# Shaping a minibinder against a CoA-binding domain

A phenylalanine on one of the target's helices stood out at this site, surrounded by side chains of the starting binder. The target was a CoA-binding domain-containing protein from Bacillota, and the binder a helical miniprotein of 67 residues. All structures and changes in binding described here were predicted by computer, and none was measured in the lab.

Target sequence: MTIKDALAEKVWAVIGATHKTDKFGYKIYKCLKEHGYEVYPVNPNVESIDGDTCYPSLSALPVVPSVVDFVVPEAAGLAAIDECKQLGIKMIWLQPGADKPAVLAKAQEVGLDYIQDCVLVQLP

Starting binder: SEEEEEEEEEEEFQREFMRELFRREVKLYKKRVFGDEELSEEEEEEIKEEARKIFKERYGYEVEEEQ

Here is the predicted structure of the unmutated complex.
């Protein structure tokens, strides 16, 4: 599974998306949207982002995303991996700081393909 | 408290993201301008300073020199 393969997928979810414009979760969400992806923001503490509905969990989404982008600290990332496995999601994108060793180990253990890179660099 | 721990973890995550993104931007800038040339200490510092300006304009963050 390559960066090119992930970026070819149209439907994404961003775990850790936020309405706080100074956070990377916002910047990642907007970057993907501005590049034409179908992006679903996921954050249990946020109701909306720039007028778009924000969902409390991956299971609350109206579709199953092809790529789940992780923009969260280790604890939240570990929990999200369980949810990805339960939903049959097979590809995740781990942003800088979200790719802690425990997260990588858990992704491997449950059989998730993962990418360690930054969307902001890949989609200028 | 639990709230303080969560806020500190989020702030550290943002700082780590910024540091790793900056390191990547410095490497790309260096590769673009100088290729694989060995650079003097002064040239390395100039690259970081220029990268900080580009980074701030592009992402809106000040990157600390020691990072």
């Amino acid at each position: 599974m390559t960066i090119k393969d992930a970026l070819a997928e149209k439907v994404w979810a961003v775990i850790g998306a936020t309405h706080k414009t100074d956070k990377f979760g916002y910047k990642i969400y907007k970057c993907l949207k501005e590049h034409g992806y179908e992006v679903y923001p996921v954050n249990p503490n946020v109701e909306s982002i720039d007028g778009d509905t924000c969902y409390p969990s991956l299971s609350a989404l109206p579709v199953v995303p092809s790529v789940v982008d992780f923009v969260v600290p280790e604890a939240a990332g570990l929990a999200a991996i369980d949810e990805c496995k339960q939903l049959g999601i097979k590809m995740i994108w781990l942003q800088p700081g979200a790719d802690k060793p425990a997260v990588l180990a858990k992704a491997q253990e449950v059989g998730l393909d993962y990418i360690q890179d930054c969307v902001l660099v890949q989609l200028p | 408290s639990e709230e303080e721990e969560e806020e500190e973890e989020e702030e550290e995550f943002q700082r780590e993201f910024m540091r790793e993104l900056f390191r990547r931007e410095v490497k790309l800038y260096k590769k673009r301008v100088f290729g694989d040339e060995e650079l003097s200490e002064e040239e390395e510092e100039e690259i970081k300073e220029e990268a900080r300006k580009i980074f701030k304009e592009r992402y809106g963050y000040e990157v600390e020199e020691e990072q």

That phenylalanine, target F24, met Q14, F17, M18 and L21 from the binder's first helix, while binder F13 lay against the target loops around P73 and G97. Y59, on the binder's second helix, and Y61, in the following loop, reached the region around target K27. Each design below was made from, and compared with, the best one so far, called the reference.

## 1. F17V

F17V was predicted to be damaging. Binder F17 had reached from the first helix into a largely nonpolar patch formed by target F24, I28, V71, Q95, P96 and C118. With valine, the binder could not be placed reliably. Valine is probably too short to span this patch, and its branched shape also suits helices poorly. F17 was kept.

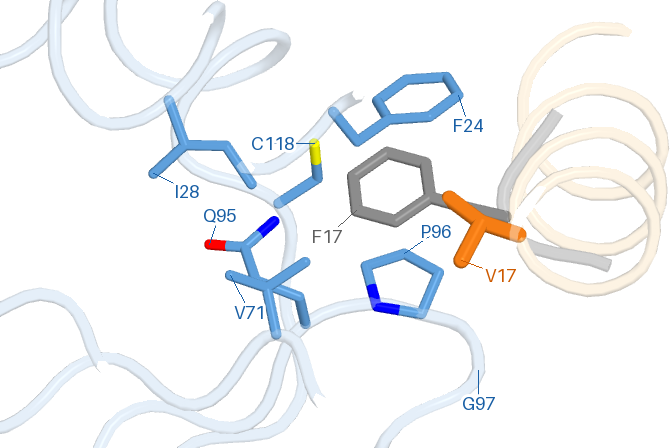
F17V, with the old side chain in gray, the new one in orange, and target residues including F24, V71 and P96 in blue. Only one of the repeated predictions is pictured each time, with dashes for its possible hydrogen bonds; the discussion ignores those that don't recur across predictions.

## 2. F13L+E20D+E25Q+Y59H

F13L+E20D+E25Q+Y59H brought a large predicted loss. Binder F13 had covered target V71, V72, P73, G97 and A98, while E20 rested on target P96 and E25 grazed target V121. Binder Y59 had touched target L120 and made a backbone hydrogen bond to target K27. Losing the broad F13 ring may have mattered, but no dependable complex emerged and no mutation could be singled out. The starting binder remained the reference.

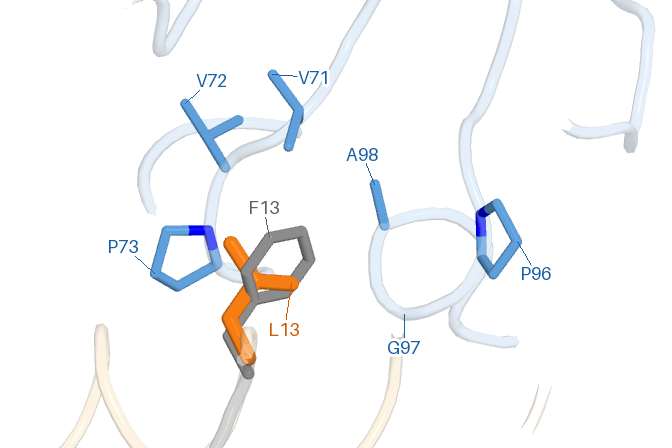
F13L beside target V71, P73, G97 and A98.

## 3. M18A

M18A outperformed the reference in silico and was carried forward. Alanine still touched target F24 from the first helix, as methionine had, while binder Y61 lost its contact with target K27. The contacts did not explain the gain, although a small side chain may let the helix settle more comfortably against the ring.

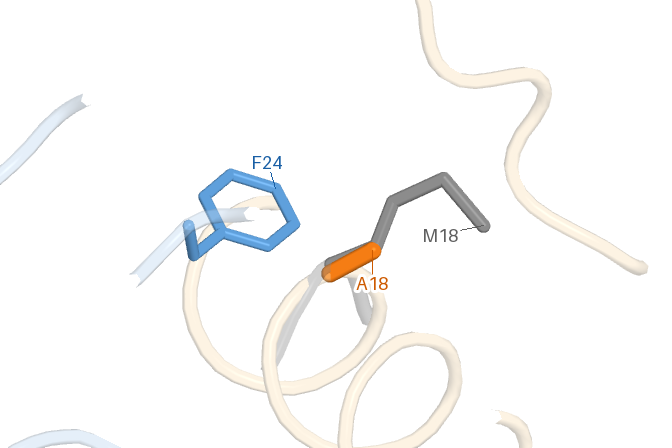
M18A next to target F24.

## 4. E9H+E11R+F13Y+F17W

E9H+E11R+F13Y+F17W was predicted to weaken binding sharply and was discarded. Binder E9 had leaned on target P73, E11 had formed a salt bridge with target K23, and both phenylalanines had occupied the centre of the site. The mutant had no trustworthy binding position. Arginine may have repelled the lysine, or the larger, more polar rings may have fitted badly, but these effects could not be separated.

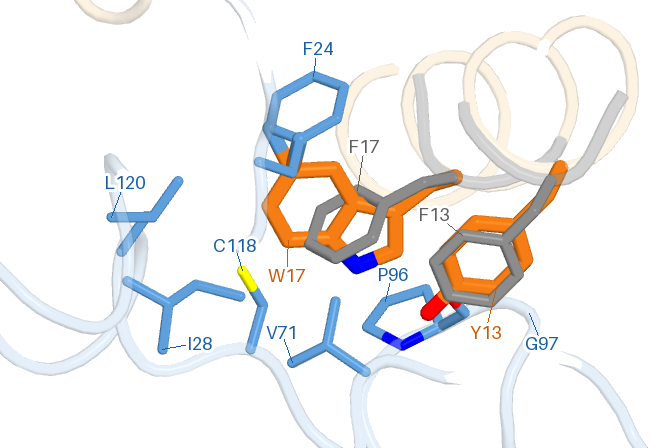
F17W and F13Y among target F24, I28, V71 and P96.

## 5. R24M

R24M was predicted to be advantageous and joined M18A in the reference. Binder R24, on the first helix, had paired with the charge of target D117 and touched V121. Methionine gave up the salt bridge and lay against target D117, C118 and V121. This suggested that a flexible, nonpolar side chain suited the cysteine and valine better than a charged one, despite the neighbouring acid.

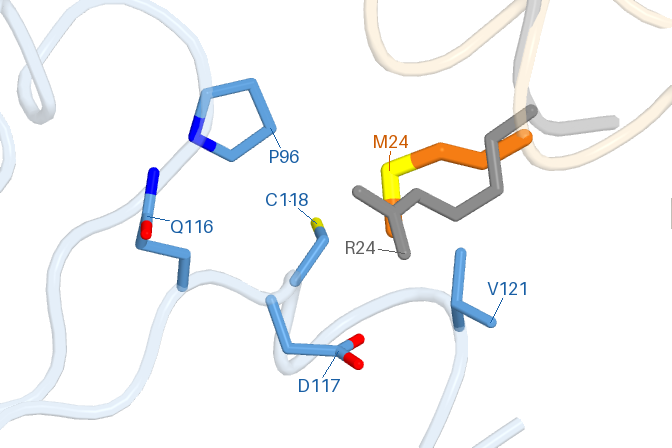
R24M with target D117, C118 and V121.

## 6. E9M+F17M+L21E+Y59R

E9M+F17M+L21E+Y59R underperformed badly in silico and was dropped. In the reference, binder E9 met target P73, F17 filled the central patch, L21 touched target F24 and C118, and Y59 also touched F24. The new complex was too uncertain to read. Removing the F17 ring and putting a charge on the nonpolar face at position 21 were both plausible causes.

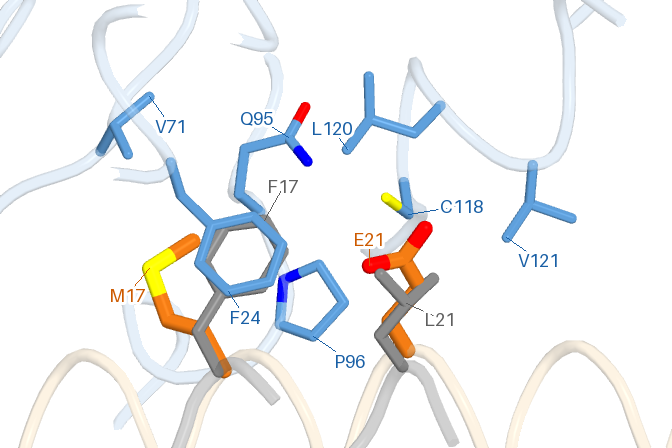
F17M and L21E near target F24, P96 and C118.

## 7. Q14E

Q14E was predicted to be tolerated, with no clear gain, so the reference stood. Like glutamine, glutamate lay along target K23 and hydrogen-bonded to the F24 backbone, and it also nestled against F24. Elsewhere, binder Y59 gained contact with target L120, and Y61 lost its hydrogen bond to the backbone of target D22. Similar length and a hydrogen-bond acceptor probably made the two side chains interchangeable.

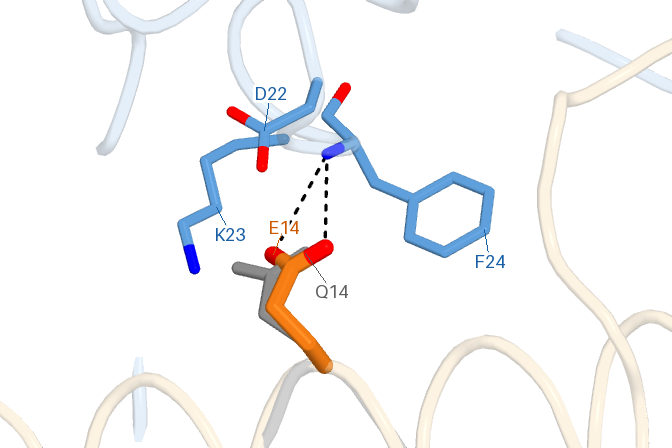
Q14E beside target D22, K23 and F24.

## 8. E11D

E11D left predicted binding essentially unchanged and was not adopted. Binder E11 had no persistent partner in this reference, whereas aspartate formed a salt bridge with target K23. Binder E9 meanwhile lost touch with target P73. Surface salt bridges often add little, because water already accommodates both charges well.

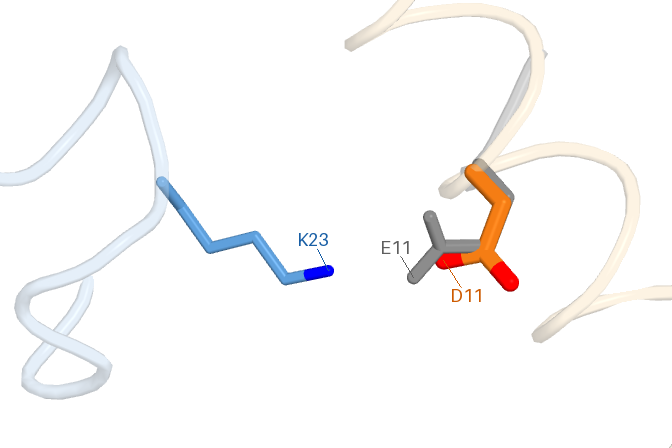
E11D with target K23.

## 9. E3P+E12R+Q14E+Y61K

E3P+E12R+Q14E+Y61K performed about as well as the reference in silico and did not replace it. Binder positions 3 and 12 made no lasting target contact before or after, and E14 behaved as in design 7. In the loop, K61 preserved the tyrosine's hydrogen bond to the target D22 backbone and its contact with F24, so a ring seemed unnecessary there. Binder Y59 shifted from target F24 to L120.

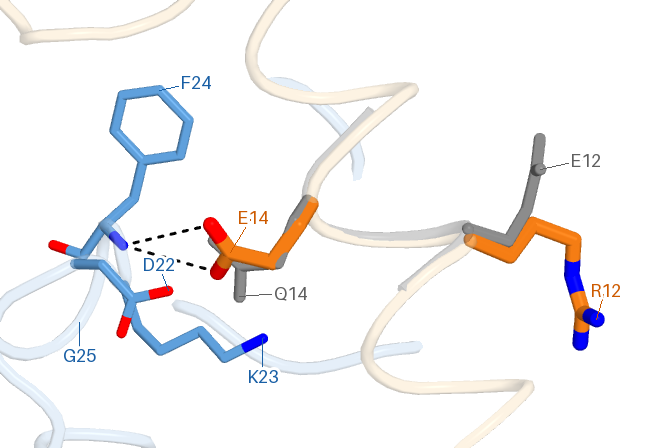
Q14E and E12R, shown with target D22, K23, F24 and G25.

## 10. E7L

E7L produced neither a predicted gain nor a loss and was left behind. Neither side chain engaged the target from this early part of the first helix, so the added nonpolar surface presumably had nothing to cover.

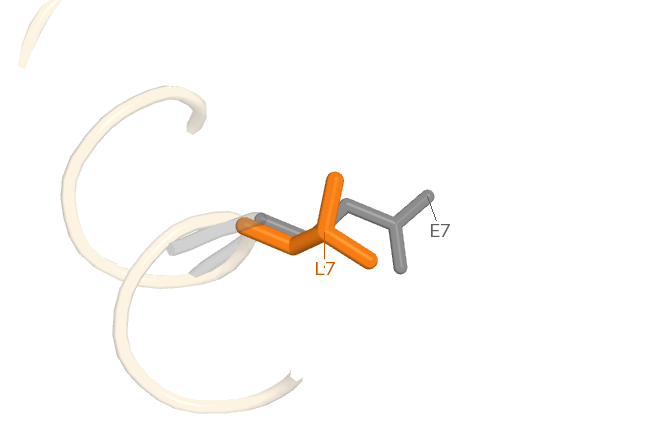
E7L, with no target residue near enough to be drawn.

## 11. A18M

A18M, a return to the starting residue, was predicted to weaken binding. Both side chains touched target F24. With methionine, binder Y59 moved from target F24 to L120, and Y61 regained target K27. The result agreed with design 3: a larger side chain and extra contacts did not necessarily mean a better fit. Alanine stayed.

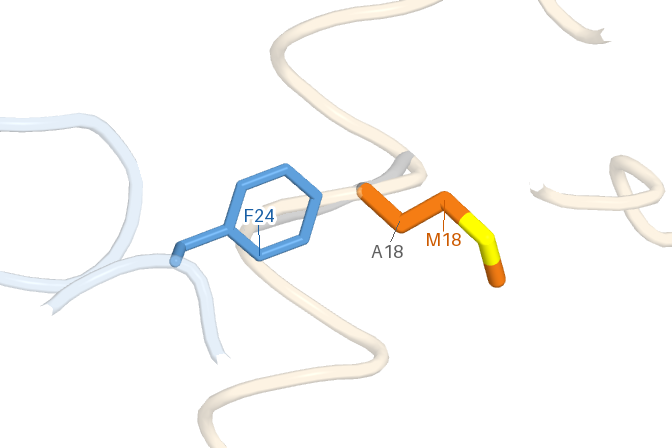
A18M against target F24.

## 12. F17L+A18Y+E20W+M24N

F17L+A18Y+E20W+M24N gave a predicted loss and was set aside. Binder L17 retained only target F24 and P96 from the central patch, and N24 merely brushed target V121. Y18 added a hydrogen bond to target K27, and W20 reached target C118 as well as P96. However, binder Y59 and Y61 both left target F24, and the hydrogen bond to target D22 disappeared. The additions apparently could not make up for thinner packing elsewhere.

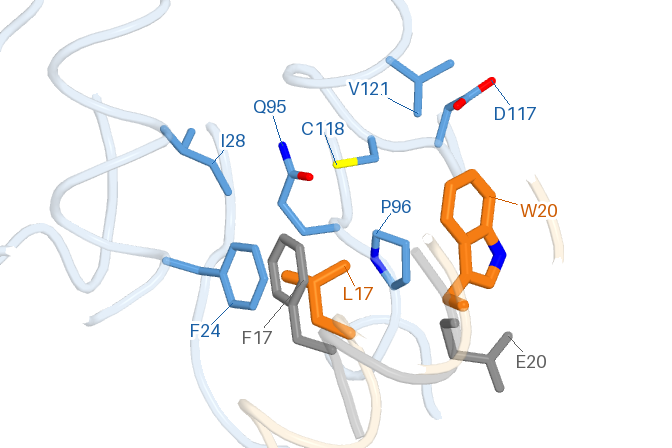
F17L and E20W amid target F24, P96 and C118.

## 13. Q14E+E20R+A51V+Y61K

Q14E+E20R+A51V+Y61K was predicted to strengthen binding, and all four mutations entered the reference. Binder R20 kept the contact with target P96 and added a salt bridge to D99. E14 and K61 made the contacts seen in design 9, Y59 picked up target L120, and position 51 on the second helix stayed off the interface.

Since Q14E and Y61K had earlier appeared neutral, placing a positive charge near target D99 was an attractive explanation. E20R was not tried alone, however, so A51V or the combination may also have contributed.

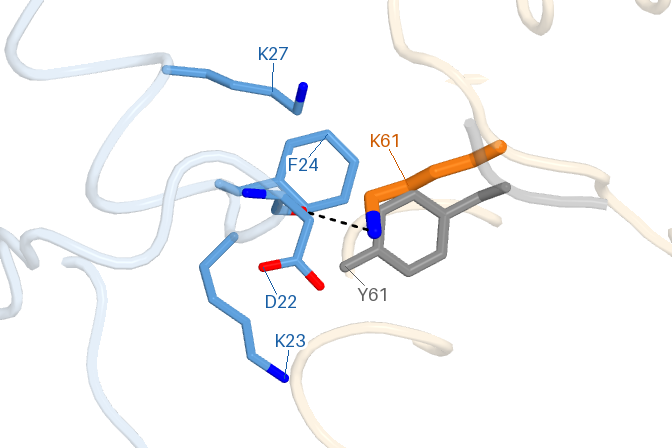
Y61K near target D22, K23, F24 and K27.

## 14. Y59D

Y59D underperformed in silico, and tyrosine was retained. The backbone hydrogen bond to target K27 survived, but both position 59 and binder F17 lost contact with target L120. A short, charged side chain probably suited this nonpolar edge less well than a ring. The L120 contact alone was a weak explanation, since Y59 had previously gained and lost it with no consistent effect.

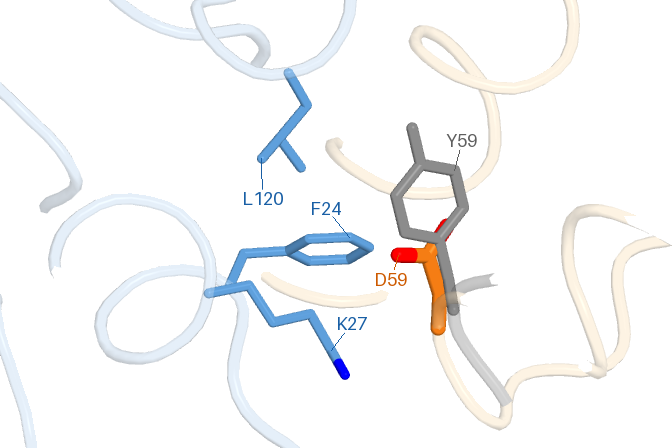
Y59D with target F24, K27 and L120.

## 15. E14W

E14W was predicted to be severely damaging and was rejected. Tryptophan lay against target F24, G25 and V71, but gave up the hydrogen bond to the F24 backbone and the contact with K23. Binder F55 gained contact with target F24, while E9 parted from target P73 and E11 lost a salt bridge to target K23. The bulky ring, lacking glutamate's acceptor oxygens, probably disturbed the seating of this end of the helix.

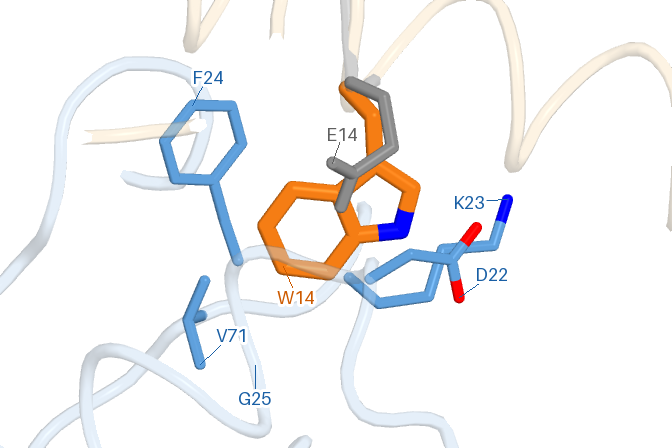
E14W among target K23, F24, G25 and V71.

## 16. E10V+E14D+R20E+M24W

For E10V+E14D+R20E+M24W the result was a predicted loss, and the reference held. Binder V10 lost a faint contact with target K20, and D14 kept the backbone hydrogen bond but no longer nestled against target F24. E20 forfeited the salt bridge to target D99, and W24 touched target V121 but not C118. Binder F55 gained target F24, and F17 lost target L120. Several small penalties may have added up.

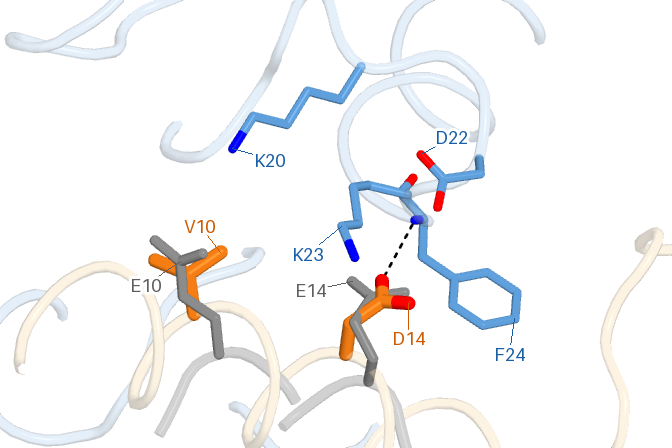
E14D and E10V near target K20, K23 and F24.

## 17. E16D

E16D was predicted to be tolerated but offered no advantage and was not kept. Binder position 16 exchanged contact with target G97 for a salt bridge to K100. Binder R20 left target D99, touched G97 and approached the like charge of K100, while F17 lost target L120 and M24 lost target V121. Either these changes balanced, or the lost contacts, including the D99 bridge, were individually minor.

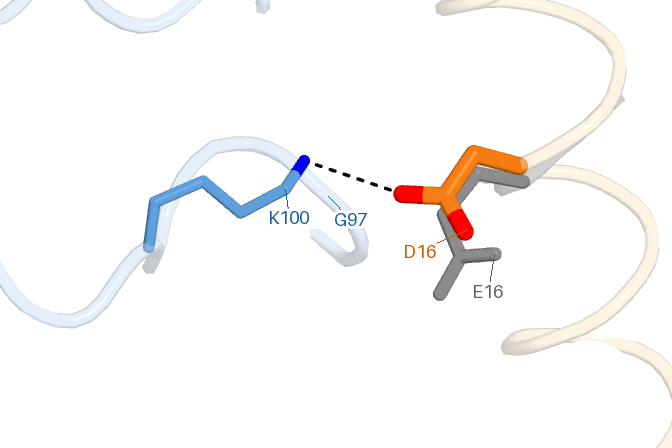
E16D beside target G97 and K100.

## The final design and what the target wants

Design 13 was the best overall, carrying Q14E+M18A+E20R+R24M+A51V+Y61K. It far outperformed the starting binder in silico, and its interface was predicted with confidence.

Final binder: SEEEEEEEEEEEFEREFARRLFRMEVKLYKKRVFGDEELSEEEEEEIKEEVRKIFKERYGKEVEEEQ

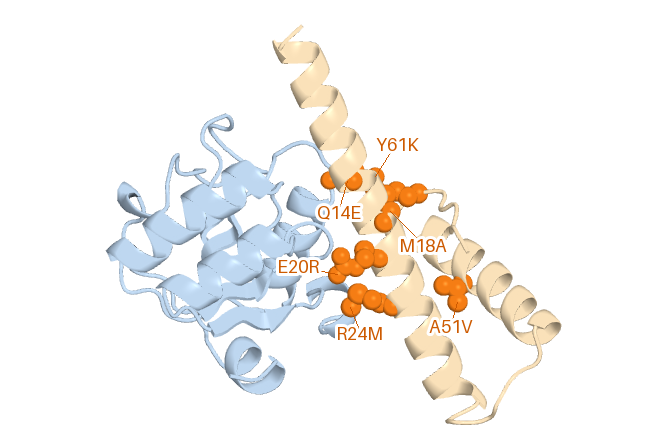
The final complex, with the target in pale blue, the binder in pale orange and the mutated side chains as orange spheres.

The predictions favored a nonpolar core on the binder's first helix: F17 between target F24, P96 and C118, supported by F13 over the target loops and L21 beside F24. The case for F13 and L21 was less direct, since they were changed only in combinations. Alanine was preferred to methionine at binder position 18, and methionine to arginine at 24.

Around that core, the predictions favored glutamate or glutamine at binder position 14 to hydrogen-bond with the target backbone, tyrosine at 59 and, more tentatively, arginine at 20. Position 61 accepted tyrosine or lysine, and 11 and 16 accepted either acid. The clearest changes to avoid were shrinking F17, putting a bulky ring at 14 and replacing Y59 with a short acid.